Side-chain swaps in a minibinder against a superoxide dismutase domain protein

The target is a superoxide dismutase copper/zinc binding domain-containing protein from Plagiorchiida.

Target sequence: MRLVLRLCWIIALCAAPTSTCRASPRTPDLQAGVVTFQAPFAGQVFFTPIEGRKLQITGMVTGLPVNSSLGVHVHEKGNLGNRCLDAGGHWNPFQRNHGDLGSSVRHEGDFGNLATDSDGRMTFNLTVQTHPEDRTYGFIGLALVIHGGTDDLGRRGDAGSLAAGNSGPRLTCGVIGRA

Starting binder: QKSKFELFLEALEKTPSYRELRKRLEKSPNYKPGTVKWRIRNKRTGETGVMKFPANATPFDVAEIISDYHLSHERIQ

Predicted starting complex, target first:
């Protein structure tokens, strides 16, 4: 006669530092994402959650202008119509001015400039700190957009610079899907 | 007197992107002298103002200039 009585995890409410605290609900992990670019461009960019609610953004996109420095941003909608114009403005849920990837003042979607090589390839190797108030799915379903000009990183002081960085036309975009 | 939003829209007419649009449209087979007014709406606040674009600008040309700023456009007439 086998008796299999396994108690499920007892959820403990931590009212004090004791050995019998109930576990609180944990903040959900960030959702992994992937962007796949379409012809005449190609490649994939992966959004990989890592410790500290950071995103490691890695991959490659081909078919871009050679030997360039191009603005890269997450835009507020995954609507790729009208040659990426329907993706709207930069993803800016906290209503800040435009900035560089490392700036304390930036759009949540501001990824700065990325270089292309002599073959028109852009290699992604970034780490992005998500905002403490970001939900698990903040960037999922939005669009990653590569621009045809250099982002001035909000440093020119004019209205266009402070609002969006004067990065020029949108060359290509892709939806950030669940990985 | 002009609002802060109207001043912002005037500043957009001085951006590199606007100047490049004007140059491209001046070289177009569809070139038309003069400008046409477009109503521009701030999607966050509902404020409206006016921008001038070359007379041969299409709705796409206008959207290309304003899309990074959370703005939408309507034709006047």
């Amino acid at each position: 006669m086998r008796l299999v009585l396994r108690l499920c995890w007892i959820i403990a409410l931590c009212a004090a530092p004791t050995s019998t605290c109930r576990a609180s609900p944990r903040t959900p992990d960030l959702q992994a994402g992937v962007v796949t670019f379409q012809a005449p461009f190609a490649g994939q960019v992966f959004f990989t959650p890592i410790e500290g609610r950071k995103l490691q953004i890695t991959g490659m996109v081909t078919g871009l202008p050679v030997n360039s420095s191009l603005g890269v941003h997450v835009h507020e909608k995954g609507n790729l119509g009208n040659r990426c114009l329907d993706a709207g403005g930069h993803w800016n849920p906290f209503q800040r001015n435009h900035g560089d990837l490392g700036s304390s003042v930036r759009h949540e979607g501001d990824f700065g400039n990325l270089a292309t090589d002599s073959d028109g390839r852009m290699t992604f190797n970034l780490t992005v700190q998500t905002h403490p108030e970001d939900r698990t799915y903040g960037f999922i379903g939005l669009a990653l957009v590569i621009h045809g000009g250099t982002d001035d990183l909000g440093r020119r002081g004019d209205a266009g610079s402070l609002a969006a960085g004067n990065s020029g036309p949108r060359l290509t975009c892709g939806v950030i899907g669940r990985a | 007197q002009k609002s802060k939003f109207e001043l912002f829209l005037e500043a957009l007419e001085k951006t590199p992107s606007y100047r490049e649009l004007r140059k491209r449209l001046e070289k177009s087979p569809n070139y038309k002298p003069g400008t046409v007014k477009w109503r521009i709406r701030n999607k966050r606040t509902g404020e409206t103002g006016v921008m001038k674009f070359p007379a041969n600008a299409t709705p796409f040309d206008v959207a290309e200039i304003i899309s990074d700023y959370h703005l939408s456009h309507e034709r006047i007439q």

Every structure here, and every judgment that a swap raises, lowers or preserves binding, is computed rather than measured.

Variant 1. The starting binder, our first parent, gets glutamate in place of Asp68, which rests against the target's Ala164 and forms a salt bridge with its Arg170. Relative to the parent, this variant is predicted to bind worse. It has no reliable pose, so its contacts cannot be read. The charge is unchanged, which suggests that the extra methylene fits poorly in these surroundings.

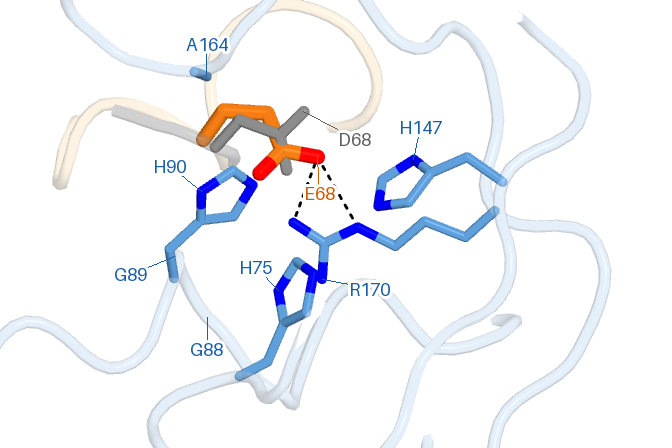
Glutamate in place of Asp68 near Ala164 and Arg170, with the old side chain gray, the new one orange and the target's residues blue. Here and below, any dashes link polar atoms that lie close in one sampled model; the discussion ignores those that don't recur across predictions.

Variant 2. The binder takes leucine in place of Phe8, glutamate in place of Asp68 and glycine in place of Ser72. Phe8, in the first helix, lies against the target's Ala159 and Ala163, Asp68 pairs with its Arg170, and Ser72 has no steady contact. The predicted consequence is greatly weakened binding, with no dependable placement. A smaller side chain at 8 or a looser strand at 72 could add to the cost of the glutamate.

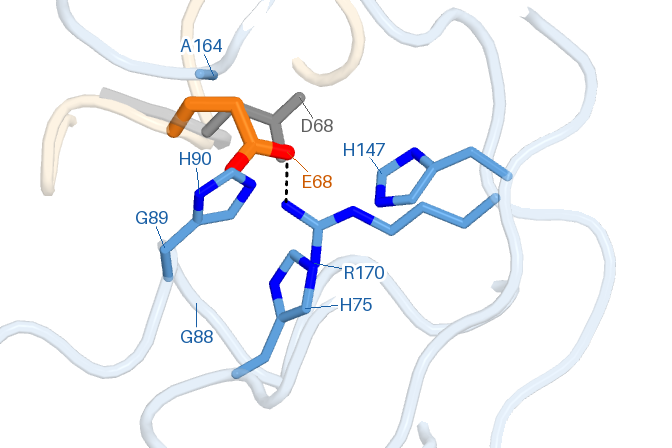
Glutamate in place of Asp68, with the target's His90, Ala164 and Arg170.

Variant 3. Here the binder has valine in place of Ser67, a third-helix residue whose backbone hydrogen-bonds to the backbone of the target's Gly89. In silico, this should sharply lower affinity. The model cannot dock the variant with confidence. Valine has the same backbone groups, so the difficulty may lie in fitting a branched side chain into this parent's arrangement.

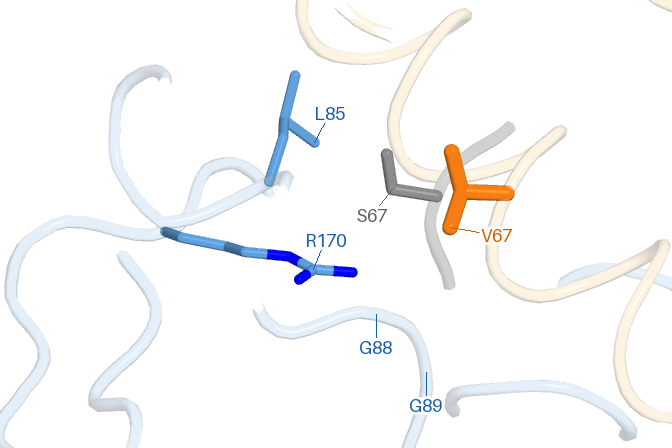
Valine in place of Ser67, with the target's Leu85, Gly88 and Gly89.

Variant 4. This binder carries alanine in place of Leu12, a first-helix residue that only grazes the target's Gly160. With this swap, it is expected to bind much more strongly, and it becomes the parent. Ala12 merely brushes the target's Ala159, but its neighbors gain contacts: Thr15 with the target's Ala159, Pro16 with its Asp158, and Ser17, through a hydrogen bond, with its Asn166. Meanwhile the binder's Phe8 leaves Ala163 and its Tyr69 leaves Ala164. Trimming the leucine probably lets this stretch settle closer to the target. Notice that a residue can shape an interface while contributing little contact itself.

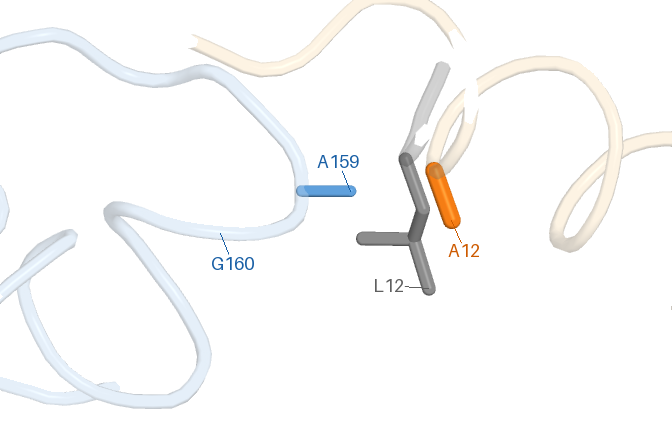
Alanine in place of Leu12, with the target's Ala159 and Gly160.

Variant 5. The binder's swaps are proline in place of Phe8, tryptophan in place of Phe60 and isoleucine in place of Ala63. Phe8 touches the target's Ala159, Phe60 sits against its Asn82, Arg83 and Leu85, and Ala63 skims its Asn82 and Leu85. Predicted affinity declines steeply, and no trustworthy complex emerges. Proline may disrupt the first helix, or the two larger side chains may crowd the same patch.

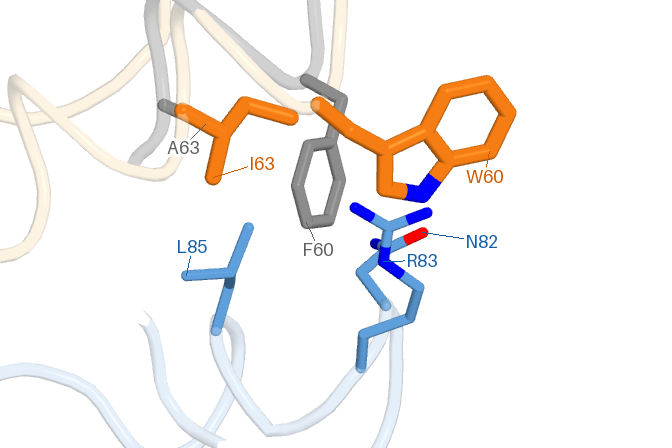
Tryptophan in place of Phe60 and isoleucine in place of Ala63, with the target's Asn82, Arg83 and Leu85.

Variant 6. Next the binder has glutamate in place of Ala12, isoleucine in place of Thr15 and methionine in place of Phe60. Ala12 and Thr15 face the target's Ala159, Thr15 also meets its Gly160, and Phe60 covers the patch around its Leu85. Relative to the parent, the variant is predicted to bind far worse, and its position is uncertain. Restoring bulk at 12 could undo the close approach, though the other swaps may matter as much.

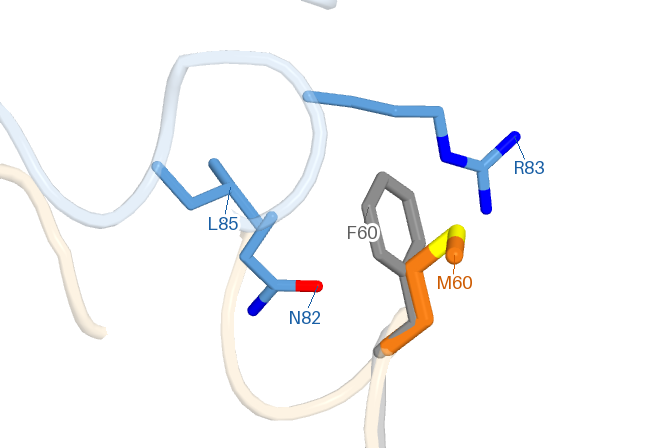
Methionine in place of Phe60, laid onto the parent's pose, with the target's Asn82, Arg83 and Leu85.

Variant 7. The binder receives lysine in place of Phe8, glycine in place of Ala63 and tyrosine in place of His70. Phe8 meets the target's Ala159, and Ala63 lightly touches its Asn82 and Leu85. His70, in a loop, hydrogen-bonds to the target's Glu76 and leans on its Gly89. The computed consequence is much weaker binding, without a settled pose. Tyrosine may be too long to reproduce the histidine's bond, lysine brings charge to a nonpolar contact, and glycine tends to loosen helices. Any of these could contribute.

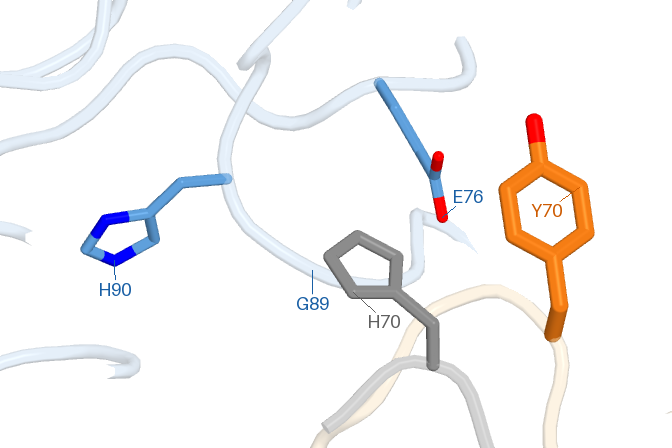
Tyrosine in place of His70, laid onto the parent's pose, with the target's Glu76, Gly89 and His90.

Variant 8. The Ala12 parent now gets glutamate in place of Asp68, which still contacts the target's Ala164 and Arg170. In silico, this should lower affinity substantially. Yet Glu68 keeps both the packing and the salt bridge, so the contacts do not explain the result.

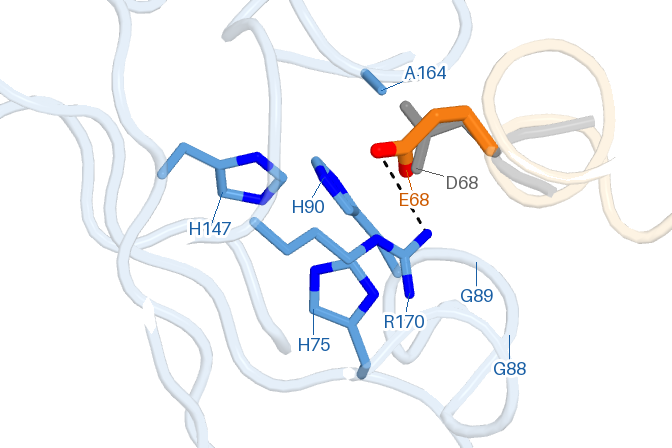
Glutamate in place of Asp68, with the target's Ala164 and Arg170.

Variant 9. The binder has glutamate in place of Tyr69. This third-helix tyrosine lies across the target's Ala159, Gly160 and Ala163 and hydrogen-bonds to the Gly160 backbone. So changed, the binder is expected to hold the target much less strongly, and no convincing pose is found. Alanine and glycine present a flat surface that suits a ring, and a carboxylate is probably a poor cover for it.

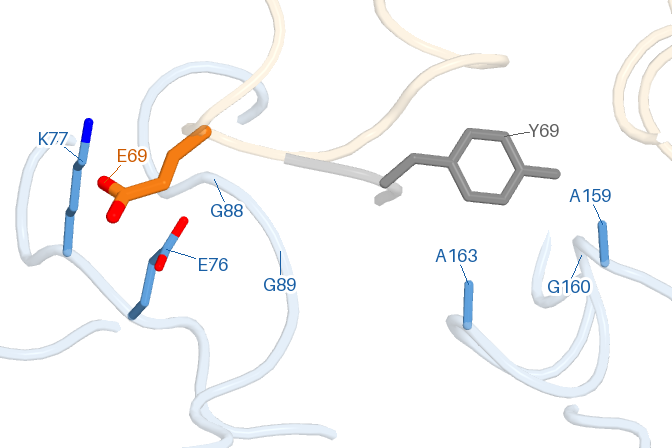
Glutamate in place of Tyr69, laid onto the parent's pose, with the target's Ala159, Gly160 and Ala163.

Variant 10. This binder carries alanine in place of Ser67, whose backbone bonds to the target's Gly89. Modelled affinity declines heavily, and the docking is unresolved. The serine hydroxyl may support the local geometry in this parent, although its contacts with the target do not show how.

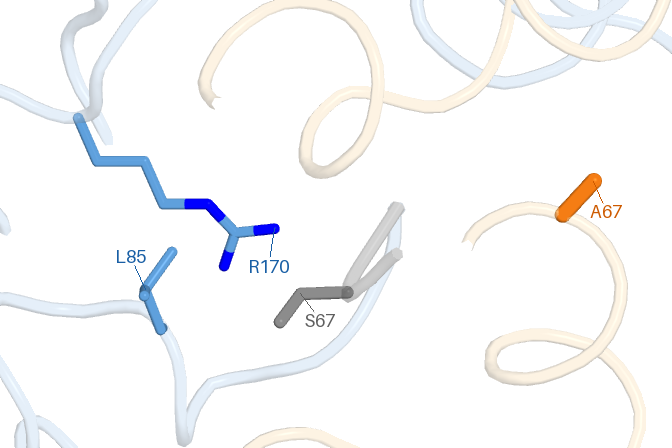
Alanine in place of Ser67, laid onto the parent's pose, with the target's Leu85 and Arg170.

Variant 11. The binder takes proline in place of Tyr69, lysine in place of His70 and lysine in place of Arg75. Tyr69 covers the surface around the target's Gly160, His70 bonds to its Glu76, and Arg75 has no lasting contact. Relative to the parent, predicted binding is far worse, with no reliable pose. Losing two adjacent rings and their hydrogen bonds is a plausible cause, as is proline in a helix.

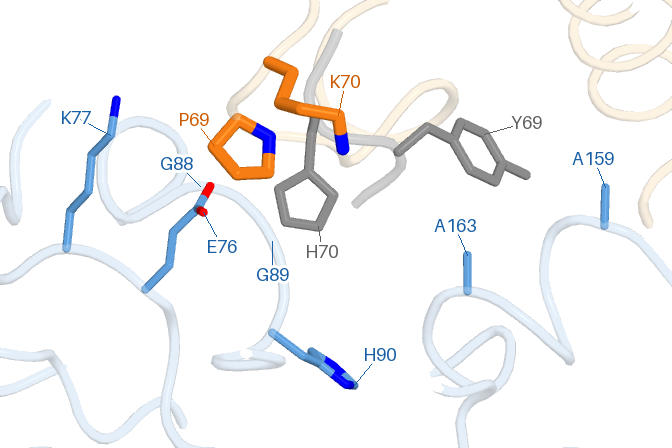
Proline in place of Tyr69 and lysine in place of His70, laid onto the parent's pose, with the target's Glu76, Gly89, Ala159 and Ala163.

Variant 12. The binder's swaps are tyrosine in place of Arg19, methionine in place of Phe60 and phenylalanine in place of Tyr69. Arg19 sits near the target's like-charged Arg156, Phe60 meets its Asn82, Arg83 and Leu85, and Tyr69 bonds to its Gly160. The predicted consequence is severely weakened binding, and the model gives no firm placement. Any relief from repulsion may be outweighed by losing the ring at 60 or the hydroxyl at 69.

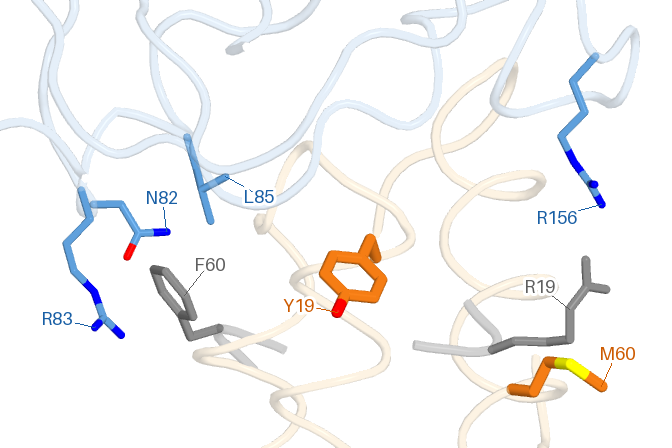
Methionine in place of Phe60 and tyrosine in place of Arg19, laid onto the parent's pose, with the target's Asn82, Arg83, Leu85 and Arg156.

Variant 13. The binder gets aspartate in place of Pro59, valine in place of Ser67 and glutamate in place of Asp68. Pro59 has no steady contact, Ser67 bonds to the target's Gly89 backbone, and Asp68 meets its Ala164 and Arg170. In silico, these swaps should raise affinity, and this variant becomes the parent. Val67 trades the backbone bond for packing against the target's Leu85 and Gly88, Glu68 keeps both contacts, and Asp59 stays clear of the target. Valine and glutamate each did poorly alone, though valine was tested only before Ala12 arrived. Perhaps the third helix shifts to accommodate both, or aspartate stabilizes its beginning. No single swap can take the credit.

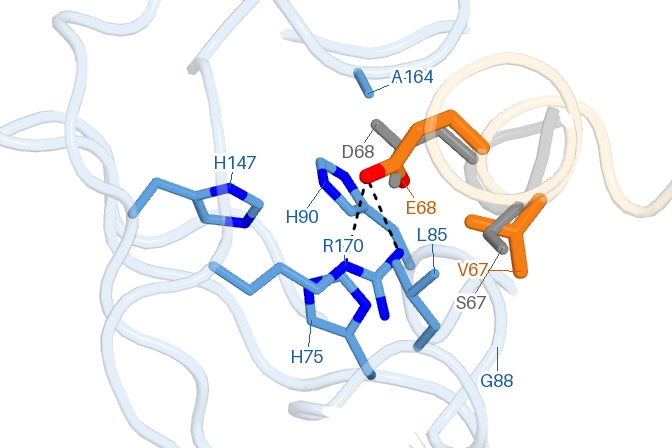
Glutamate in place of Asp68 and valine in place of Ser67, with the target's Leu85, Gly88, Ala164 and Arg170.

Variant 14. The new parent receives asparagine in place of Ser17, lysine in place of Glu68 and asparagine in place of His70. These residues bond to the target's Asn166, Arg170 and Glu76, respectively. The resulting binder is expected to bind much less strongly, and it lacks a credible pose. Lysine would face a like charge in Arg170, but all three polar links are disturbed together.

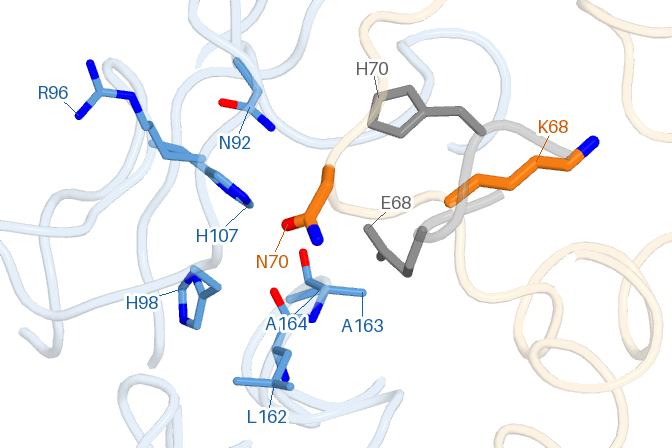
Lysine in place of Glu68 and asparagine in place of His70, laid onto the parent's pose, with the target's Asn92, Arg96, Ala163 and Ala164.

Variant 15. The binder has histidine in place of Tyr69, which spans the target's Ala159, Gly160 and Ala163. Computed affinity declines markedly. His69 still touches both alanines but loses the packing and hydrogen bond with Gly160. The smaller ring probably lacks the reach, so aromatic character alone seems insufficient.

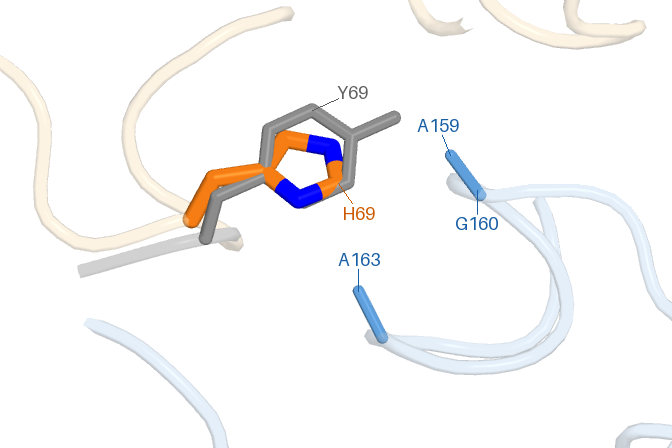
Histidine in place of Tyr69, with the target's Ala159, Gly160 and Ala163.

Variant 16. The binder carries glycine in place of Ala12, leucine in place of Phe60 and proline in place of Tyr69. Ala12 brushes the target's Ala159, Phe60 covers its Leu85 patch, and Tyr69 lies over its Gly160. Relative to the parent, this is predicted to bind far worse, with no well-defined pose. Two aromatic contacts are removed and two helices may be weakened, so the cause cannot be narrowed down.

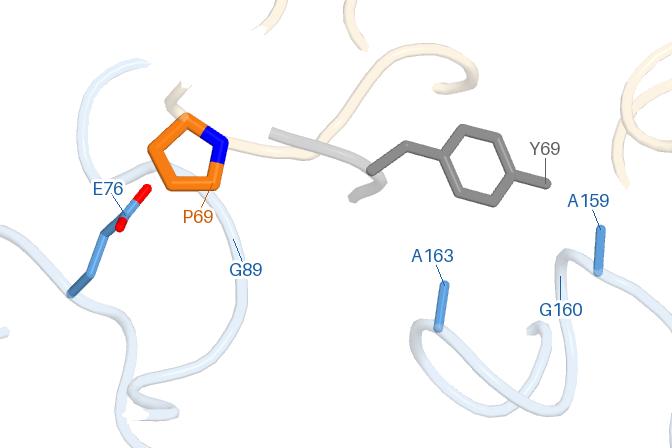
Proline in place of Tyr69, laid onto the parent's pose, with the target's Ala159, Gly160 and Ala163.

The best design is variant 13, which carries Ala12, Asp59, Val67 and Glu68. Its interface is modelled with confidence, and it is predicted to bind far better than the starting binder.

Final binder: QKSKFELFLEAAEKTPSYRELRKRLEKSPNYKPGTVKWRIRNKRTGETGVMKFPANATDFDVAEIIVEYHLSHERIQ

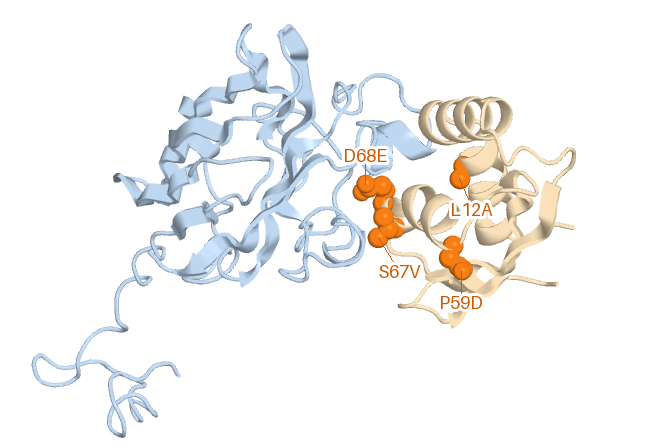
The whole final complex, with the target pale blue, the binder pale orange and the side chains that differ from the start as orange spheres.

The predictions favor a close fit to the target's Ala159, Gly160 and Ala163. On the binder, that means tyrosine at 69, supplying a ring and a hydrogen bond, and a small alanine at 12, with Phe8 and Thr15 packing nearby and Ser17 bonding to the target's Asn166. Around the target's Leu85 they favor nonpolar packing from the binder's Phe60 and Val67, with Glu64 alongside. They also favor an acid at binder position 68 for the target's Arg170 and histidine at 70 for its Glu76. The evidence for keeping Phe8, Thr15, Ser17, Phe60 and His70 is less direct, since each was changed only alongside other swaps.

The predictions argue against replacing the binder's Tyr69 and, more tentatively, against bulk at 12, positive charge at 68, or new prolines and glycines within the helices. Val67 and Glu68 are best carried over together with Asp59 and Ala12, the only setting in which they are predicted to help.